The starting design is a 64-residue minibinder set against RsmD, a 16S rRNA (guanine(966)-N(2))-methyltransferase from Actinomycetota.

Target sequence: MTRIIGGIAGSIKLASPAKVTRPTSDRIREAIFNRLEARTELDEITVLDLYAGTGALGLEAVSRGAAKCILVEKDSKAAVICIKNAQQVLAALEKAKLEPDVQVANKSVASFLASTNQSFDLVFIDPPYEVENQEITENLTQLIPHLAEFATVMVERSSRSGDFQIPAGLSLDSQKTYGDTEIFWLSAD

Starting design: MIKSLKEFLEDIIAAKEKADREGKPALLITDLGDGGTVFVRLDISLDDLREALAEIEEEINAQQ

Co-folded model of the target and the binder:
């Protein structure tokens, strides 16, 4: 069961599209946000959640103070579930008099990155296991022009996926392993 | 939860149809019972929404 962990929408349960998608576990998502809050301010940032799925990563950031979030999901049924989850999180935030700007885009990651004119402070890349390392490197390359100053990029992979190449323009700040999951923390050069 | 998802998707389709007729960006607007309002900005085509509805209807029919 996926839920928002912290922030104003904490404990809200998110709908999932069945067992086809494997979301980041609550424990791993907690570790991600503990690190983010120790190193950066989440208030008023613009977040991009590529391969959003249920939207758990992007919506967690919204619950913790992000002012804007774009959730990108290629599968239409999963995108509808993501919209429902966004509405539920926003309803909780409205009770606290907060009105973040949340958008759900039913597009491939490549198509979204080719068409966006926005800059992002925090980007999550948590693709399904089937996505190959080359696609991740291509996503990162396309992403670079859309990174705000001091932007953080997080990539989540299975420890069995092997290494993806980090393109010129990004640096690996750290890599953390949680069981079979690896989290890569990148920053713009 | 599929029946709840179907009703939600029908609301999204209605919102998208209205936005397309009016040439406006699509928003899902939800009135909260206490006078508050929330909205989600939608970047999704009507064709993709209808495809999702067809999938959900097949799942409901398969349960019978």
């Amino acid at each position: 069961m996926t839920r928002i962990i912290g922030g104003i929408a904490g404990s809200i349960k998110l709908a999932s599209p069945a067992k086809v998608t494997r979301p980041t576990s609550d424990r791993i998502r907690e570790a991600i946000f503990n690190r983010l809050e120790a190193r950066t301010e989440l208030d008023e940032i613009t977040v991009l959640d590529l391969y959003a799925g249920t939207g758990a990563l992007g919506l967690e950031a919204v619950s913790r103070g992000a002012a804007k979030c774009i959730l990108v999901e290629k599968d239409s049924k999963a995108a509808v579930i993501c919209i429902k989850n966004a509405q539920q999180v926003l309803a909780a935030l409205e009770k606290a008099k907060l009105e973040p700007d949340v958008q759900v885009a039913n597009k491939s990651v490549a198509s979204f990155l080719a068409s966006t004119n926005q800059s992002f402070d925090l980007v999550f890349i948590d693709p399904p296991y089937e996505v190959e390392n080359q696609e991740i490197t291509e996503n990162l390359t396309q992403l670079i022009p859309h990174l705000a100053e001091f932007a953080t990029v997080m990539v989540e992979r299975s420890s069995r996926s092997g290494d993806f190449q980090i393109p010129a323009g990004l640096s690996l700040d750290s890599q953390k392993t949680y069981g079979d999951t690896e989290i890569f923390w990148l920053s713009a050069d | 939860m599929i029946k709840s998802l179907k009703e939600f998707l029908e609301d999204i389709i209605a919102a998208k149809e209205k936005a397309d007729r009016e040439g406006k960006p699509a928003l899902l607007i939800t009135d909260l019972g206490d006078g508050g309002t929330v909205f989600v900005r939608l970047d999704i085509s009507l064709d993709d929404l209808r495809e999702a509805l067809a999938e959900i209807e097949e799942e409901i029919n398969a349960q019978q």

All structures and binding effects described here come from prediction, not from measurement.

The binder's second strand pairs with a target strand, using the backbone of R41 and D43 to hydrogen-bond to target V102, V104 and N106. Side chains from the binder's first helix and both its strands cover a target helix from V80 to E94. The binder's second helix meets target S76 and K77. This design is the first reference, and any design that outperforms the reference takes its place.

## Design 1: D43→V

Problem. Binder D43, on the pairing strand, rests against target Q103 and A105 and forms a salt bridge with K107. What happens with valine here?

Solution. The design performs about equally in silico, so the reference stands. V43 loses the salt bridge but keeps the packing and backbone hydrogen bonds, suggesting that the charge is dispensable.

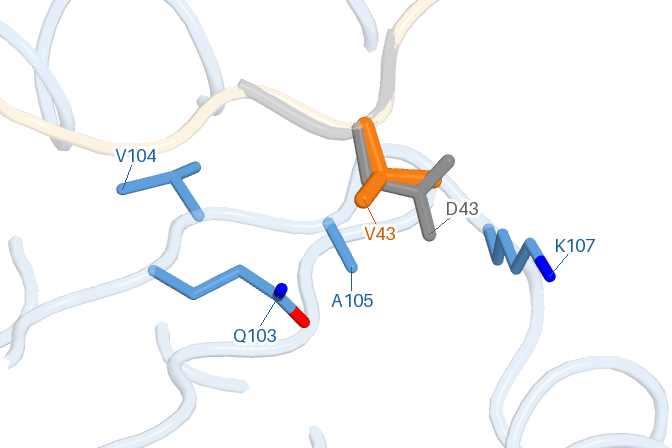
D43→V, with the old side chain in gray, the new one in orange, and target Q103, V104, A105 and K107 in blue. The close-ups each come from a single predicted structure, whose polar contacts are dashed; only those that persist from model to model count as bonds in the text.

## Design 2: F8→V

Problem. In the first helix, binder F8 lies across target V80, I83, K84 and Q87. How does the smaller valine compare?

Solution. The change is computed to be favorable and enters the reference. V8 touches only target K84, while binder L5 gains contact with target V80. Perhaps removing the ring lets the helices settle together more comfortably.

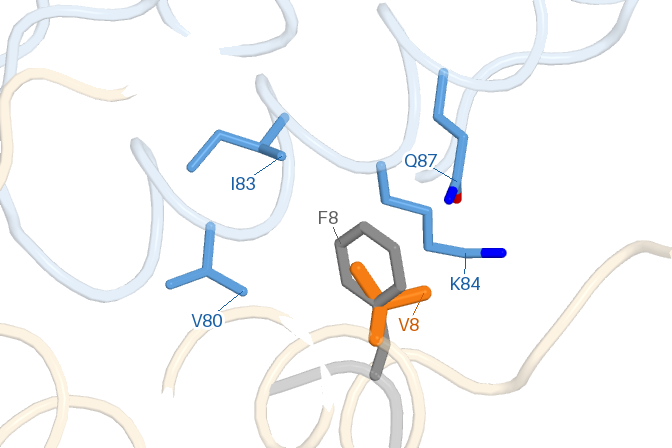
F8→V beside target V80, I83, K84 and Q87.

## Design 3: G36→N

Problem. Binder G36, in the second strand, only grazes target E94. What does an asparagine side chain do?

Solution. The computed effect is neutral, and glycine stays. N36 rests against target E94, but this polar contact apparently adds little.

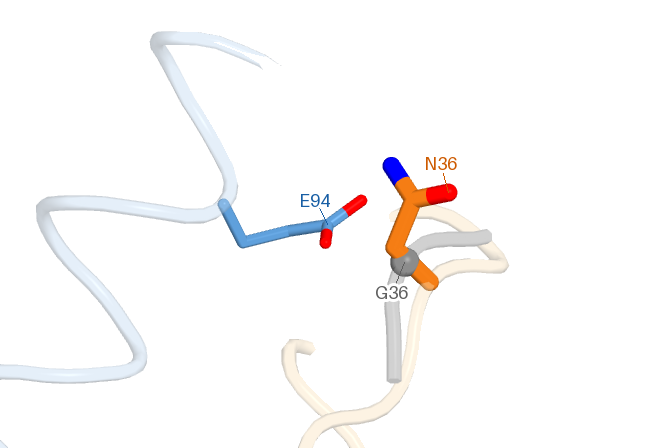
G36→N beside target E94.

## Design 4: V38→G/R41→D/D43→V

Problem. Binder V38 contacts target L90 and E94. Binder R41 and D43 pair with the target strand and form salt bridges with its D101 and K107, respectively. What if all three change together?

Solution. The design underperforms severely in silico and is dropped. No reliable placement emerges, so new contacts cannot be read. Glycine may cost packing and strand rigidity, and D41 may repel target D101. D43→V alone is tolerated in design 1, which casts suspicion on the other two changes without separating them.

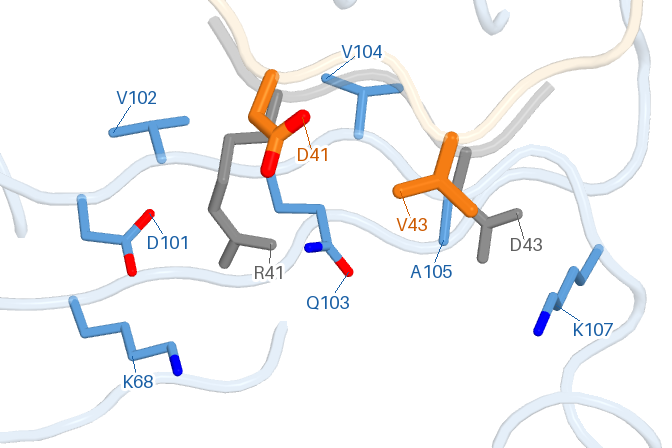
R41→D/D43→V with target K68, D101 to A105, and K107.

## Design 5: L28→Q

Problem. In the current reference, binder L28 on the first strand leans against target Q87. How does polar glutamine fare?

Solution. It is computed to be unfavorable, so leucine remains. Q28 contacts target I83 instead, and an amide probably suits that hydrophobic neighbor poorly.

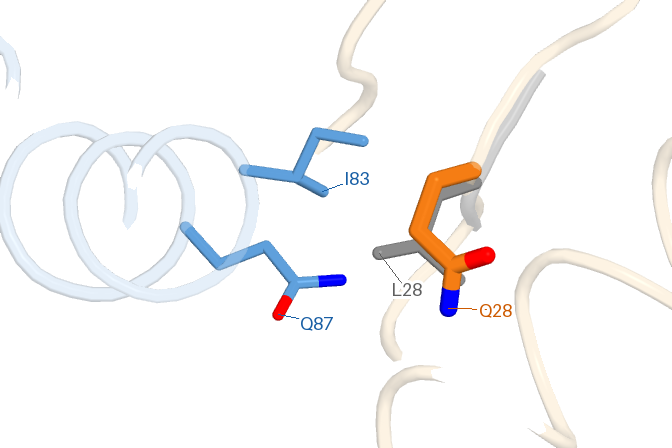
L28→Q with target I83 and Q87.

## Design 6: I44→L

Problem. Binder I44, in the loop after the pairing strand, touches target N106. Does moving the side chain's branch point matter?

Solution. The prediction is essentially unchanged, and the reference keeps isoleucine. L44 only brushes target I83 and N106, so hydrophobic character may count for more than exact shape.

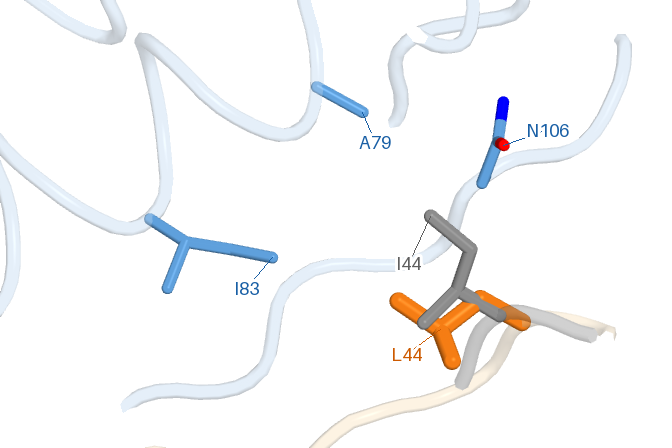
I44→L near target A79, I83 and N106.

## Design 7: L9→A

Problem. Binder L9, in the first helix, sits against target V80. What follows from trimming it to alanine?

Solution. This design outperforms the reference in silico and replaces it. A9 hardly reaches V80, but in the binder's second helix D48 gains a backbone hydrogen bond with target S76, and A52 meets target K77. Less bulk in one helix may let the other seat better.

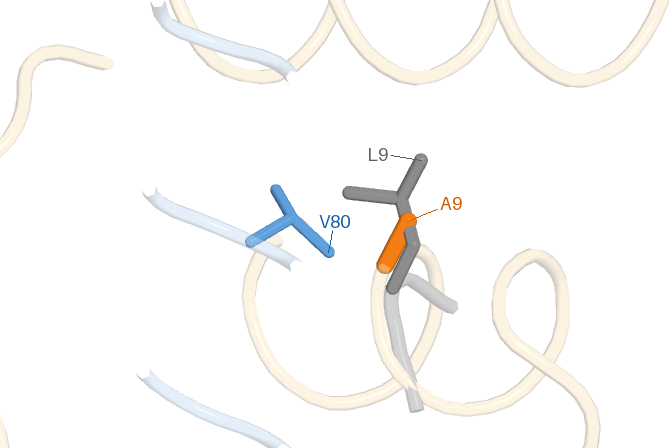
L9→A beside target V80.

## Design 8: E55→R

Problem. Binder E55, in the second helix, lies against target K77 and near the similarly charged D75. What does reversing its charge do?

Solution. The reversal is computed to be strongly unfavorable and is not kept. R55 forms a salt bridge with target D75, but both it and binder A52 lose their packing with K77. Putting a positive charge near that lysine plausibly costs more than the new bridge returns.

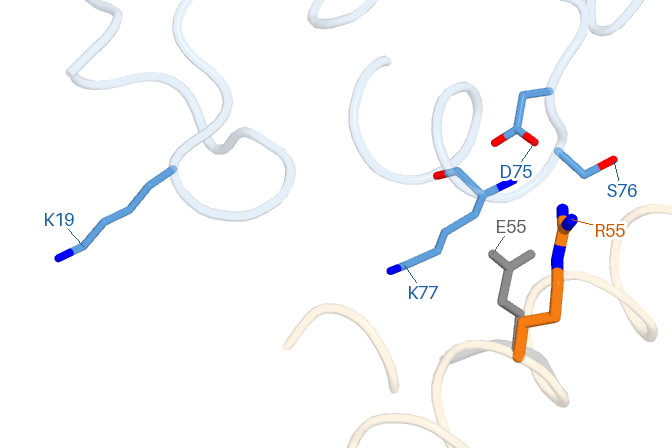
E55→R with target K19, D75, S76 and K77.

## Design 9: D48→L

Problem. Binder D48, in the second helix, has a backbone hydrogen bond with target S76. How does a hydrophobic residue compare?

Solution. The two designs come out level in silico, leaving the reference as it is. L48 makes only glancing contact with target S76 and N106, so the bond to S76 seems inessential.

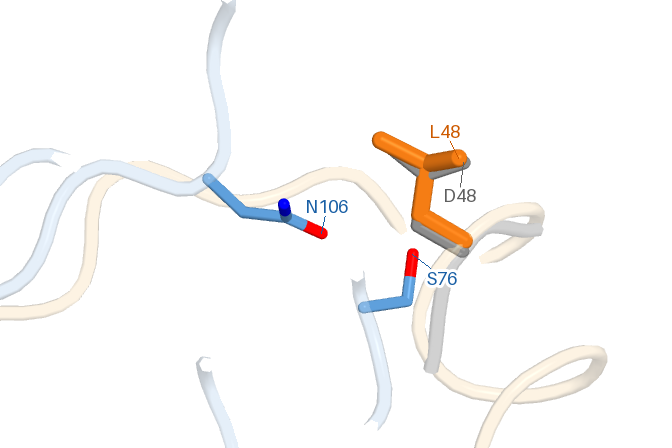
D48→L near target S76 and N106.

## Design 10: A52→E

Problem. Binder A52 sits against target S76 and K77. What does a negatively charged glutamate do beside that lysine?

Solution. It underperforms by a wide margin in silico, and alanine stays. The binder can no longer be placed with confidence. Either size or charge could be responsible.

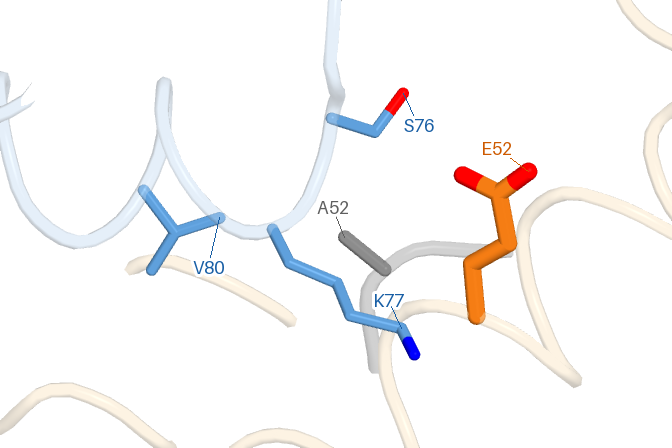
A52→E with target S76, K77 and V80.

## Design 11: A52→Q

Problem. Glutamine is about as large as glutamate but uncharged. How does it fare in place of binder A52, against target S76 and K77?

Solution. This change too is computed to be strongly unfavorable and is discarded. Again there is no dependable bound arrangement. Taken together, the two results point to size, with probably little room for more than a methyl group.

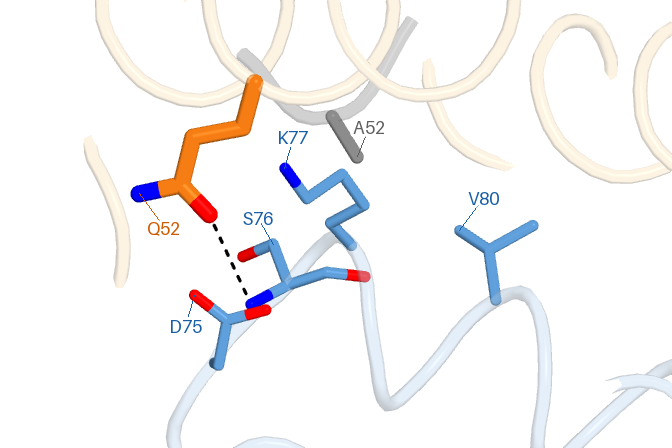
A52→Q with target D75, S76, K77 and V80.

## Design 12: I12→A/G36→K/D48→S

Problem. Binder I12, in the first helix, contacts target V80 and I83. Binder G36 skims target E94, and binder D48 has its backbone bond with target S76. What comes of changing all three?

Solution. The combination outperforms the reference in silico, and all three changes carry forward. A12 scarcely reaches target I83, while binder V8 gains contact with target V80 and I83. K36 lies along target E94, though near the positive K97, and S48 hydrogen-bonds to target N106. Closer seating of the first helix may contribute, but no single change can be credited.

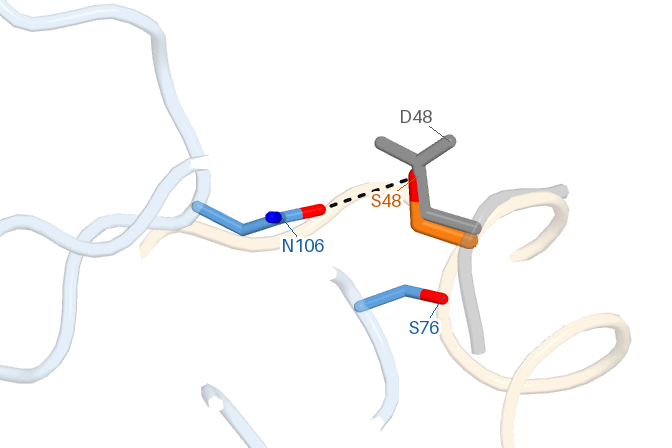
D48→S with target S76 and N106.

## Design 13: D43→L

Problem. Binder D43 still pairs with target V104 and N106, touches A105 and bridges to K107. What does leucine do here?

Solution. The computed effect is strongly unfavorable, so aspartate is retained. The binder's placement becomes uncertain. Lost charge alone is an unlikely cause, since valine is tolerated, albeit in an earlier reference. Leucine is bulkier than either residue and may disturb the strand pairing.

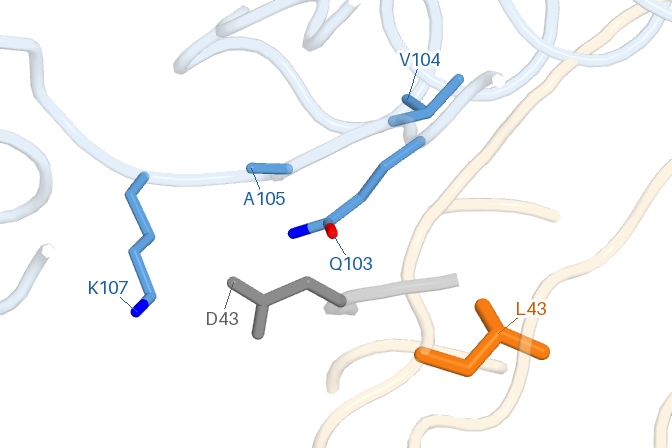
D43→L laid onto the earlier design's pose, with target Q103, V104, A105 and K107.

## Design 14: I44→T

Problem. Binder I44 now contacts both I83 and N106 of the target. How does threonine, similarly branched but smaller and polar, compare?

Solution. The design underperforms in silico and is set aside. T44 hydrogen-bonds to target S76 and still touches N106, but leaves I83. The binder shifts, gaining contacts near its N-terminus while losing others, including the hydrogen bond from its T30 to target Q87. A hydrophobic side chain here probably helps hold the binder in position.

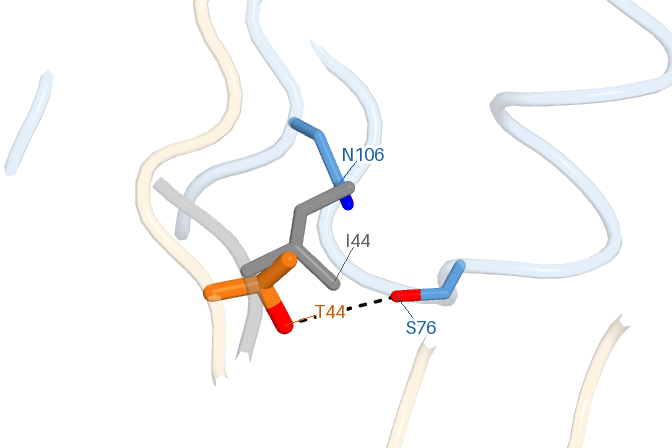
I44→T with target S76 and N106, the old binder laid onto the new pose.

## Design 15: E51→T

Problem. Binder E51, in the second helix, lightly touches target S76. What does threonine change?

Solution. Almost nothing changes in silico, and the reference holds. T51 is just as marginal to S76, suggesting that this position contributes little to the interface.

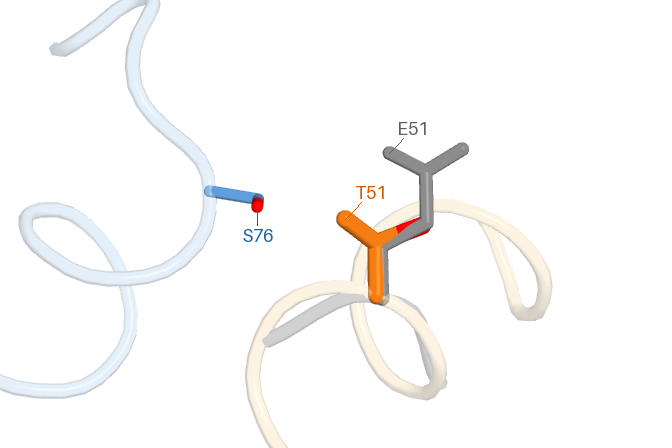
E51→T near target S76.

## The best design and what the target favors

Design 12 is the best overall. It carries F8→V/L9→A/I12→A/G36→K/D48→S and far outperforms the start in silico, with a confidently predicted interface.

Final design: MIKSLKEVAEDAIAAKEKADREGKPALLITDLGDGKTVFVRLDISLDSLREALAEIEEEINAQQ

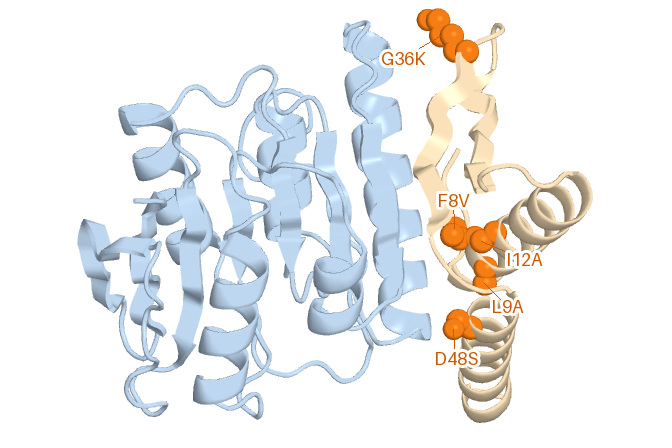
The whole final complex, with the target in pale blue, the binder in pale orange and side chains that differ from the start as orange spheres.

The predictions favor a binder that pairs with target V102 to N106 through the backbone of positions 41 and 43, while covering the neighboring target helix with hydrophobic L5, V8, L32, V38, V40 and L42. Binder T30, R41 and E59 add polar links to target Q87, D101 and K77, respectively, though none is tested alone.

Facing target V80 to K84, the predictions favor small nonpolar side chains: valine at binder position 8 and alanine at 9. Binder A12, K36 and S48 are supported only as a group. Binder positions 28 and 44 do best when hydrophobic, 52 as alanine and 55 as glutamate beside target K77, while 43 accepts aspartate or valine.

The predictions disfavor long side chains at 52, arginine at 55, leucine at 43, polar replacements at 28 or 44, and the combined loss of V38, R41 and D43 from the pairing strand. Against this target, overall fit appears to matter more than an added salt bridge or hydrogen bond.